# Designing a helical minibinder for a cold shock domain

A cold shock domain poses a mixed chemical problem. Its β-sheet displays aromatic rings among lysines, arginines and acidic side chains, so a partner has to cover flat, greasy surfaces while accommodating the charges beside them. Here the target is a cold shock domain-containing protein from Poribacteria bacterium, and the binder is a helical protein of 76 residues.

Target sequence: MIEKKISHLLRRTQGQIKWFDENKGYGFIISEEHYHREIFVHKSQIMDDSISLKPCQKVKFDIRQTNKGLSAVNVVPIKEWE

Starting binder: SIAEEAAQKFYDKYKDRILNSPDPREALDALFDDFLRFLEENGIEGEELEEAIMLMGGDMNEMVEIRRRAEAAAAQ

Predicted starting complex, target first:
């Protein structure tokens, strides 16, 4: 079960923060795998609350499909950042 | 639901600004602020608030994608 969650995370969509407004609690991610689509993300889906989300921060995330569009969920930073 | 009706209302109100502005960021901010204020005024909080935000996020994502496609077509 735990390995299944980890395996899912390792196959997740990758991208980078386009912008994130910490005061309003939302922003957009540029996805590497969706023709560089900009995908909405809310702070409730950011799984590491100790790291400030800055433009160009590389992230992994899942896509939540709604009846109106896509949202990023389970967002984690990629820790190999320089 | 109140959140779904509000999402449609604010989508219609801001759609043209978001799709057509030189920089849609201000219009996206206005939409998000308007939507959050409406939810607060109607007592929506907790998990219901988070679901409503994700619903509006889907609308914002759609508007941004329509704009991206329009910009790509115009560049040809």
């Amino acid at each position: 079960m735990i390995e299944k969650k980890i395996s899912h995370l390792l196959r997740r969509t990758q991208g980078q923060i386009k912008w994130f407004d910490e005061n309003k609690g939302y922003g957009f991610i540029i996805s590497e795998e969706h023709y560089h689509r900009e995908i909405f993300v809310h702070k409730s889906q950011i799984m590491d609350d100790s790291i400030s989300l800055k433009p160009c921060q590389k992230v992994k995330f899942d896509i939540r499909q709604t009846n109106k569009g896509l949202s990023a969920v389970n967002v984690v930073p990629i820790k190999e950042w320089e | 639901s109140i959140a779904e009706e509000a999402a449609q209302k604010f989508y219609d109100k801001y759609k043209d600004r978001i799709l057509n502005s030189p920089d849609p960021r201000e219009a996206l901010d206005a939409l998000f602020d308007d939507f959050l204020r409406f939810l607060e005024e109607n007592g929506i909080e907790g998990e219901e608030l988070e679901e409503a935000i994700m619903l509006m996020g889907g609308d914002m994502n759609e508007m941004v994608e329509i704009r991206r496609r329009a910009e790509a077509a115009a560049a040809q």

All structures and outcomes below are computed predictions, and none has been measured. Each candidate makes one substitution in the parent, meaning the best design up to that point, and is compared with it.

## Helix 2 and the region around W19

Binder R25 lies against the target's W19 and forms a salt bridge with D21. Does the R25M variant enhance predicted binding?

Prediction: No, it reduces binding sharply. The candidate has no reliable docked position, so its contacts cannot be read. Methionine is long and flexible but uncharged, which suggests that the positive charge matters beside this ring and carboxylate.

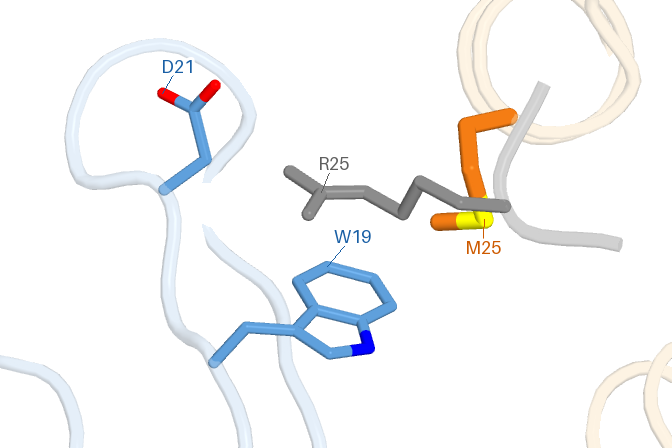
R25M (old side chain gray, new one orange) is shown with target residues W19 and D21 (blue). In every panel, a dashed line is a polar contact in that particular model; the text goes by what most predictions agree on, which may be fewer bonds.

Binder L28, also in helix 2, only grazes the target's W19, Y26 and F28. Is the binder expected to bind better with L28V?

Prediction: No, much worse, and its placement becomes uncertain. Such light contacts hardly explain the loss. The shorter, β-branched valine may support the helix or the binder's core less well.

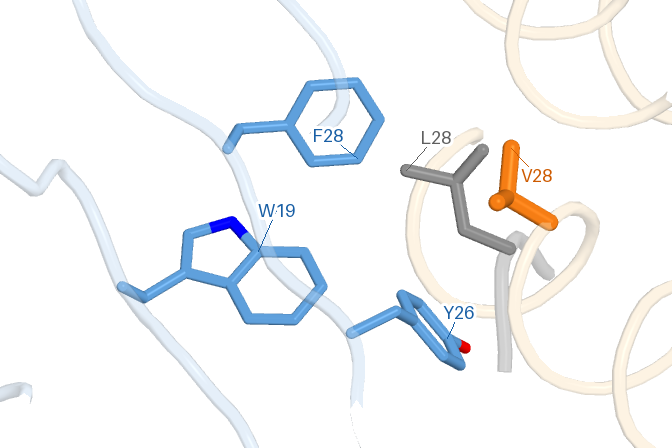
L28V is shown with target W19, Y26 and F28.

## Helix 1 and the K68 loop

Binder Q8 hydrogen-bonds to K68 in a target loop. Would the Q8E variant be expected to bind less well than the parent?

Prediction: No, it would bind far better, and Q8E is carried forward. E8 itself only brushes K68. Elsewhere, binder Y11 comes to rest against K68, the backbone of binder G58 hydrogen-bonds to target S71, and binder N61 hydrogen-bonds to target R37. A negative charge near the lysine may help, but no salt bridge appears, so the gain may come from a subtle reseating of the binder.

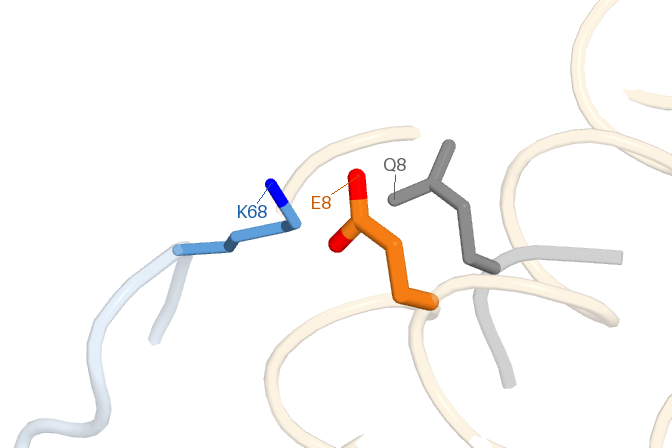
Q8E is shown with target K68.

## Helix 2 along the aromatic patch and K24

Binder F32 nestles against the target's Y26, F40 and H42. Can the F32Y variant out-bind the parent in the model?

Prediction: No, it falls short. Y32 hydrogen-bonds to H42 and the K24 backbone and touches K24, Y26 and H42, but it leaves F40. Binder M56 and N61 find new contacts around target F40, while those gained with Q8E disappear. Satisfying the hydroxyl seems to draw the ring off its aromatic seat, at a cost the new bonds do not repay.

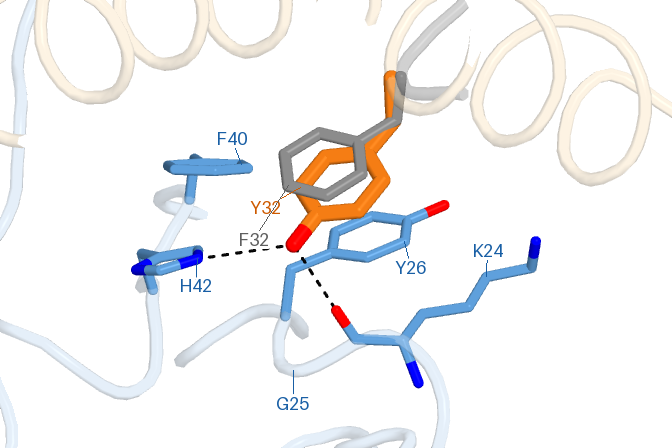
F32Y is shown with target K24, G25, Y26, F40 and H42.

Binder D33 forms a salt bridge with target K24. True or false: compared with the parent, D33S changes predicted binding very little.

Prediction: False; binding deteriorates greatly. S33 makes no lasting contact with the target. Binder Y11, E50 and N61 also lose their respective contacts with target K68, S44 and R37. The charge pair probably helps hold the whole binder in register.

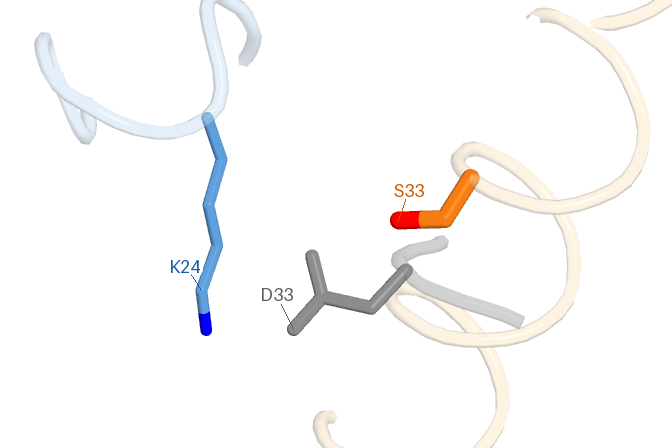
D33S is shown with target K24.

Binder R25 still sits against target W19 and pairs with D21. After the R25V substitution, does predicted binding go down?

Prediction: Yes, it goes down steeply, and no dependable complex emerges. Valine has neither the charge to pair with D21 nor arginine's reach across the tryptophan ring, and both losses may contribute.

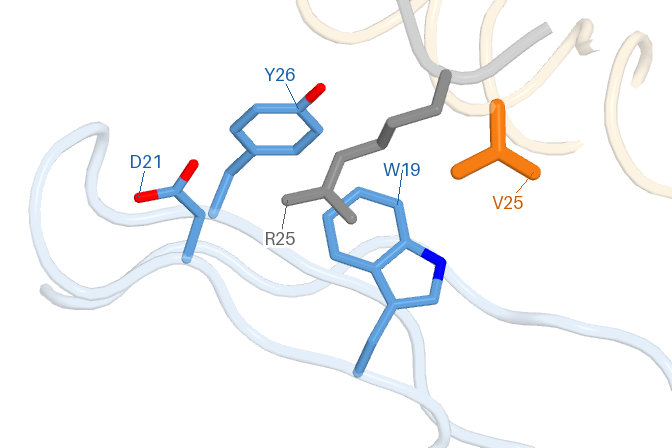
R25V, laid onto the parent's pose, is shown with target W19, D21 and Y26.

## Helix 3 across the sheet

In the current parent, binder M54 touches the target's H42, Q45 and S71, and its backbone hydrogen-bonds to S71. Does the M54E variant enhance predicted binding?

Prediction: No, it reduces binding severely, leaving the binder's position unresolved. Although these neighbors are polar, a carboxylate pressed among them would probably shed water without finding adequate compensation.

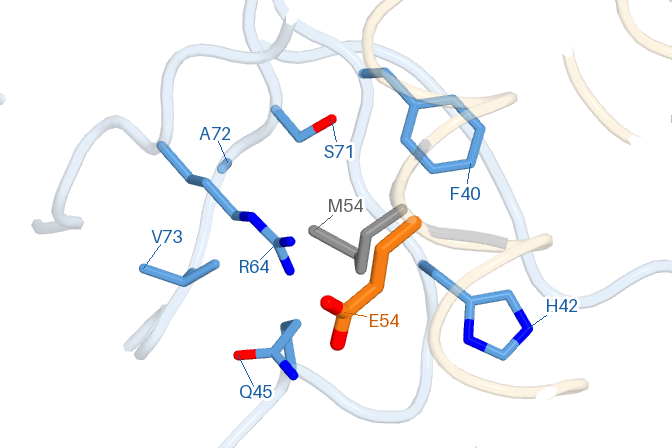
M54E, laid onto the parent's pose, is shown with target F40, H42, Q45, R64, S71, A72 and V73.

Binder N61 hydrogen-bonds to target R37 and to the backbones of E38 and L70, and it also leans on L70. Is the binder expected to bind better with N61Q?

Prediction: Yes, better, and N61Q joins Q8E in the parent. Q61 gives up the bonds to R37 and E38, keeps the one to the L70 backbone, and fits against both I39 and L70. Binder L55 also meets target N67. The extra methylene plausibly lets the amide reach its backbone partner while covering more nonpolar surface.

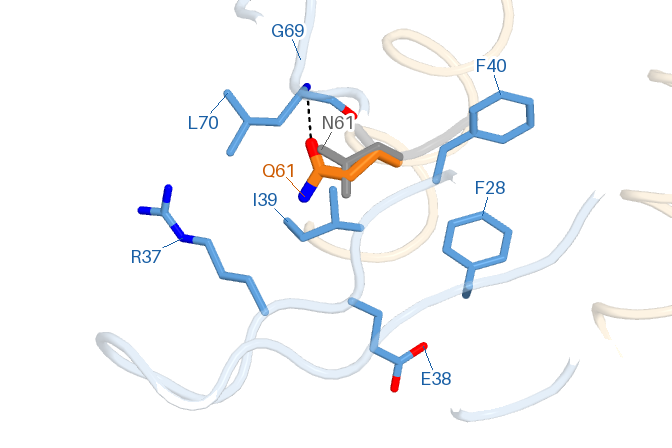
N61Q is shown with target F28, R37, E38, I39, F40, G69 and L70.

Binder M54 now rests on target Q45 and S71, with its backbone still bonded to S71. Would the M54I variant be expected to bind less well than the parent?

Prediction: No, it would bind better, so the parent becomes Q8E/M54I/N61Q. I54 keeps the backbone bond and fits against Q45, R64 and V73, although binder L55 loses its hold on target N67. A compact, branched hydrocarbon appears to suit the surface made by V73 and the aliphatic parts of its neighbors.

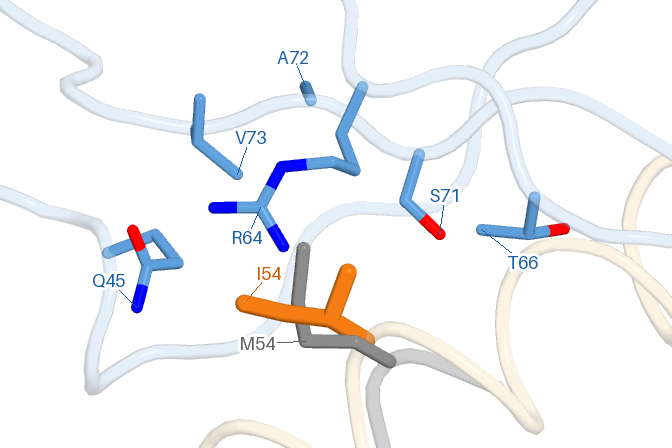
M54I is shown with target Q45, R64, T66, S71, A72 and V73.

Next door, binder L55 skims the target's T66 and N67. Can the L55M variant out-bind the parent in the model?

Prediction: No, it roughly ties, and leucine stays. M55 makes only glancing contact with T66. The position seems too peripheral for the exchange to matter.

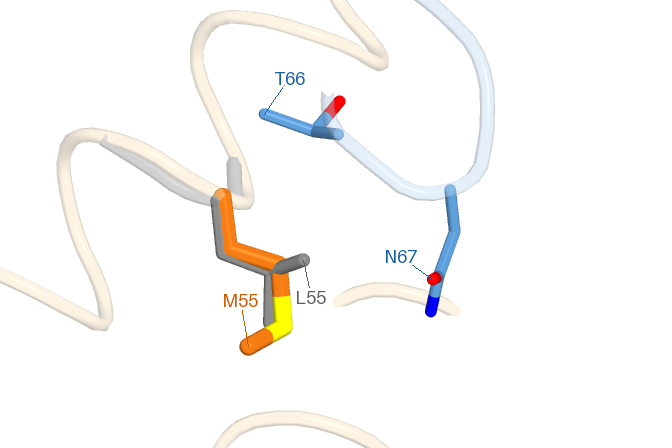
L55M is shown with target T66 and N67.

Binder I53 lies against target F40 and H42. True or false: compared with the parent, I53L changes predicted binding very little.

Prediction: True, and the parent keeps isoleucine. L53 retains H42 but no longer covers F40. Other binder residues, F32 and M60, cover that ring in the parent, which may be why this contact can be spared.

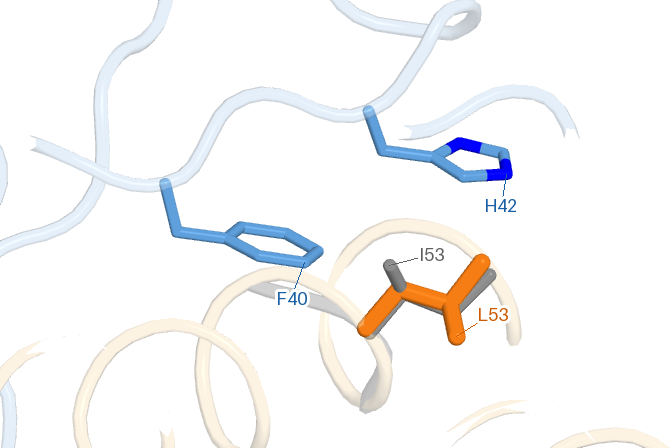
I53L is shown with target F40 and H42.

## Charged neighbors of helices 2 and 3

Back in helix 2, binder D33 pairs with target K24. After the D33Y substitution, does predicted binding go down?

Prediction: Yes, it goes down a long way, and the candidate finds no trustworthy placement. A ring could in principle lie along a lysine, but tyrosine, like serine, lacks the negative charge. That shared loss is the simplest explanation for both results.

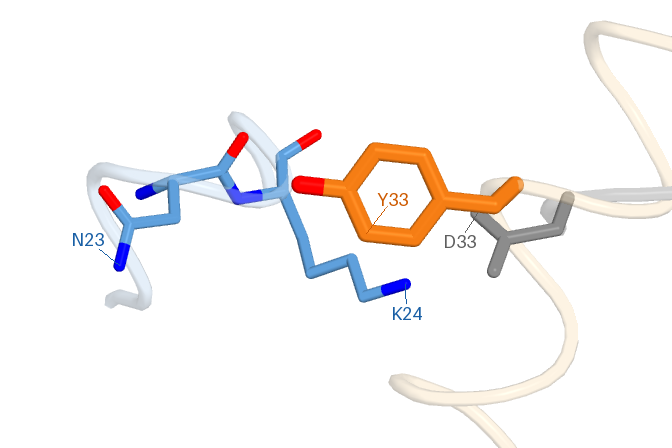
D33Y, laid onto the parent's pose, is shown with target N23 and K24.

In helix 3, binder E62 rests against target K68 without a salt bridge. Does the E62F variant enhance predicted binding?

Prediction: No, it reduces binding greatly. F62 scarcely reaches K68. Over in helix 2, binder R25 loses its salt bridge to target D21, while binder D29 moves away from D21 and loses its backbone hydrogen bond with target Y26. The binder appears to shift, though the local contacts do not show why.

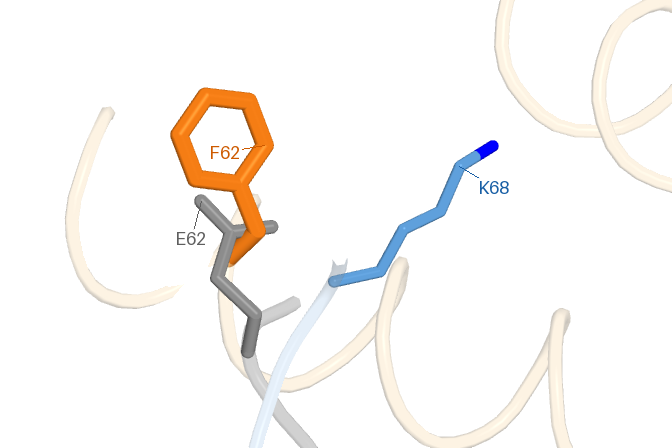
E62F is shown with target K68.

Binder R25 continues to join target W19 and D21. Is the binder expected to bind better with R25Q?

Prediction: No, far worse, with no credible binding mode. Glutamine offers hydrogen bonds but no charge. Taken with methionine and valine, it suggests that this spot calls for a long cation that can both cover the ring and pair with the aspartate.

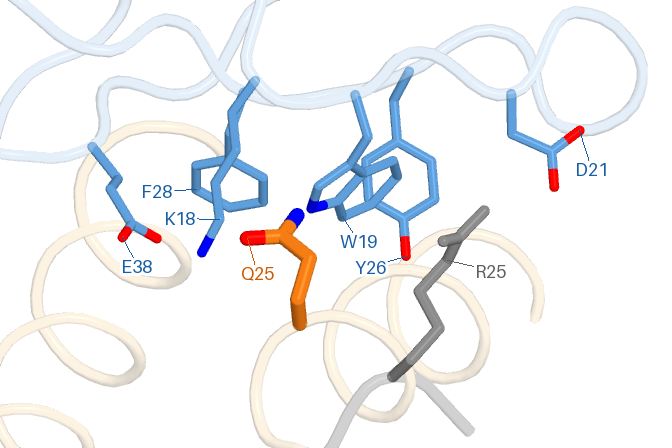
R25Q, laid onto the parent's pose, is shown with target K18, W19, D21, Y26, F28 and E38.

Binder E62 still leans on target K68. Would the E62Y variant be expected to bind less well than the parent?

Prediction: No, about as well, and glutamate is retained. Y62 keeps the contact with K68, and binder L55 settles against target T66. Neither lost charge nor ring bulk alone can therefore explain the phenylalanine result. A polar tip, which glutamate and tyrosine share, may be what suits this position.

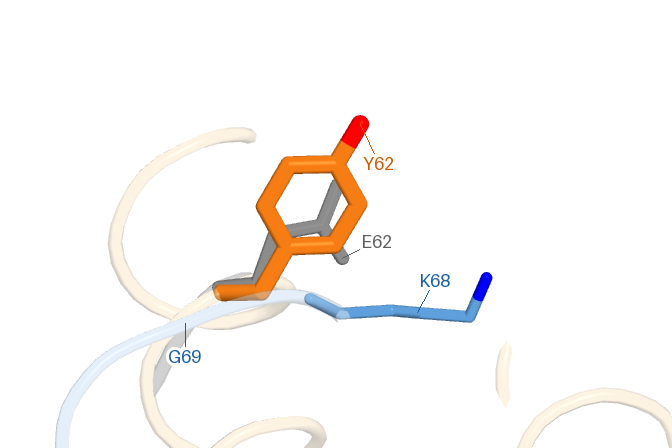
E62Y is shown with target K68 and G69.

Farther along helix 3, binder E65 lies alongside target R37 and forms a salt bridge with it. Can the E65D variant out-bind the parent in the model?

Prediction: No, the two are about even, and the parent is unchanged. D65 preserves both the close contact and the salt bridge. The long, flexible arginine can probably adjust to the shorter acid.

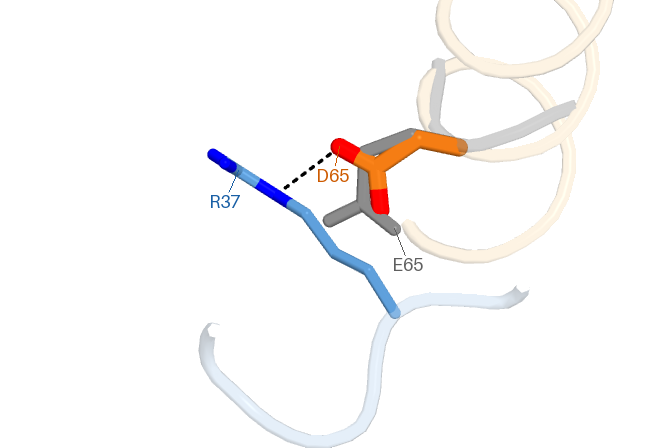
E65D is shown with target R37.

## The aromatic patch and neighboring loops

Binder F32 remains seated among target Y26, F40 and H42. True or false: compared with the parent, F32T changes predicted binding very little.

Prediction: False; binding deteriorates drastically, and the docking becomes unreliable. Threonine is probably too small and polar to fill the space among these rings. Together with the milder loss from tyrosine, this points to a preference for a large, wholly nonpolar ring.

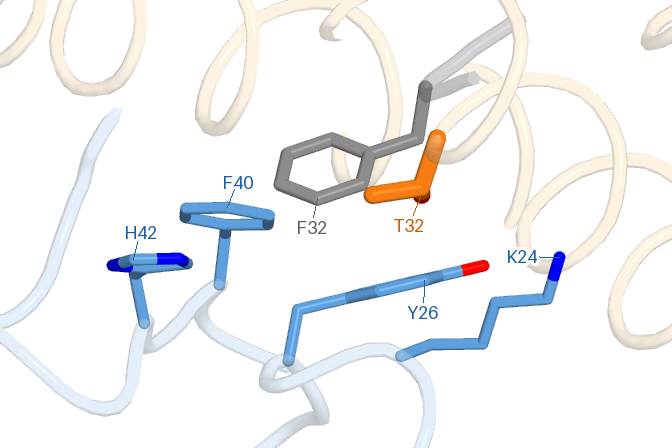
F32T, laid onto the parent's pose, is shown with target K24, Y26, F40 and H42.

Binder L55 lightly touches target T66 and N67. After the L55H substitution, does predicted binding go down?

Prediction: No, it stays about level, and the substitution is not kept. H55 just grazes T66, as methionine does. Tolerance of both polar and nonpolar side chains fits a position that contributes little to the interface.

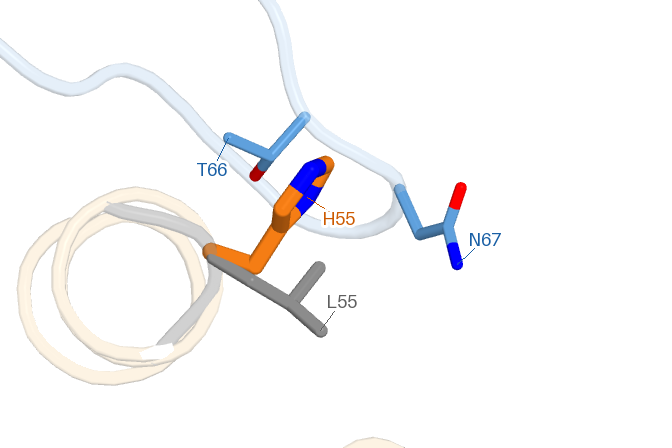
L55H is shown with target T66 and N67.

Binder Q61 fits against target I39 and L70 and hydrogen-bonds to the L70 backbone. Does the Q61F variant enhance predicted binding?

Prediction: No, it reduces binding by a wide margin. F61 turns to target F28 and E38 instead. Binder L55 and D59 gain contacts with target T66, and binder E62 pairs with target R37. However, binder M60 leaves target Y26 and F40, and binder D29 loses its backbone bond with Y26. Unlike asparagine and glutamine, the ring cannot bond to the L70 backbone, and its bulk may lever the binder off the aromatic patch.

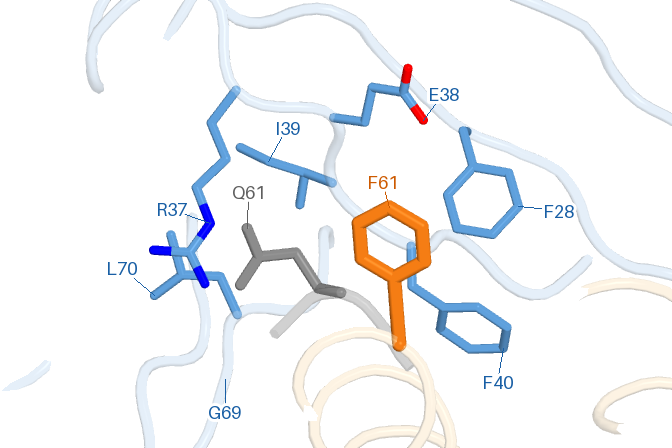
Q61F is shown with target F28, R37, E38, I39, F40, G69 and L70.

## The interface as a whole

The best design overall is Q8E/M54I/N61Q. It is predicted to bind far better than the starting binder, and its interface is modelled with confidence.

Final binder: SIAEEAAEKFYDKYKDRILNSPDPREALDALFDDFLRFLEENGIEGEELEEAIILMGGDMQEMVEIRRRAEAAAAQ

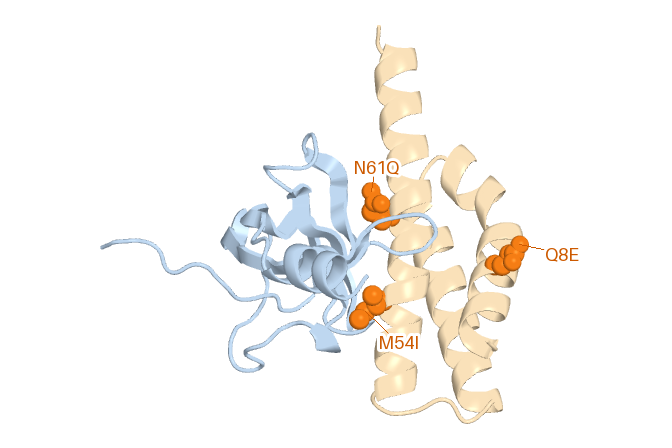
The final complex is shown with the target pale blue, the binder pale orange and the side chains that differ from the start as orange spheres.

In helix 2, the predictions favor arginine at binder position 25 against target W19 and D21, phenylalanine at 32 among Y26, F40 and H42, and aspartate at 33 opposite K24. Every replacement tried at these positions lowers predicted binding. Leucine is also preferred to valine at 28, despite its light contact.

In helix 3, they favor a branched hydrophobic residue, isoleucine, at binder position 54 near target V73, and a long amide, glutamine, at 61 to reach the L70 backbone. Binder M60 and V64 cover more of the target's aromatic surface, though neither is varied here. In helix 1, glutamate is favored over glutamine at 8, apparently through an indirect effect.

There is more freedom at binder position 55, and some at 53 (isoleucine or leucine), 62 (glutamate or tyrosine) and 65 (either acid). The changes to avoid, on these predictions, are neutralizing 25 or 33, shrinking the ring at 32 or adding a hydroxyl to it, placing an acid at 54, and introducing phenylalanine at 61 or 62.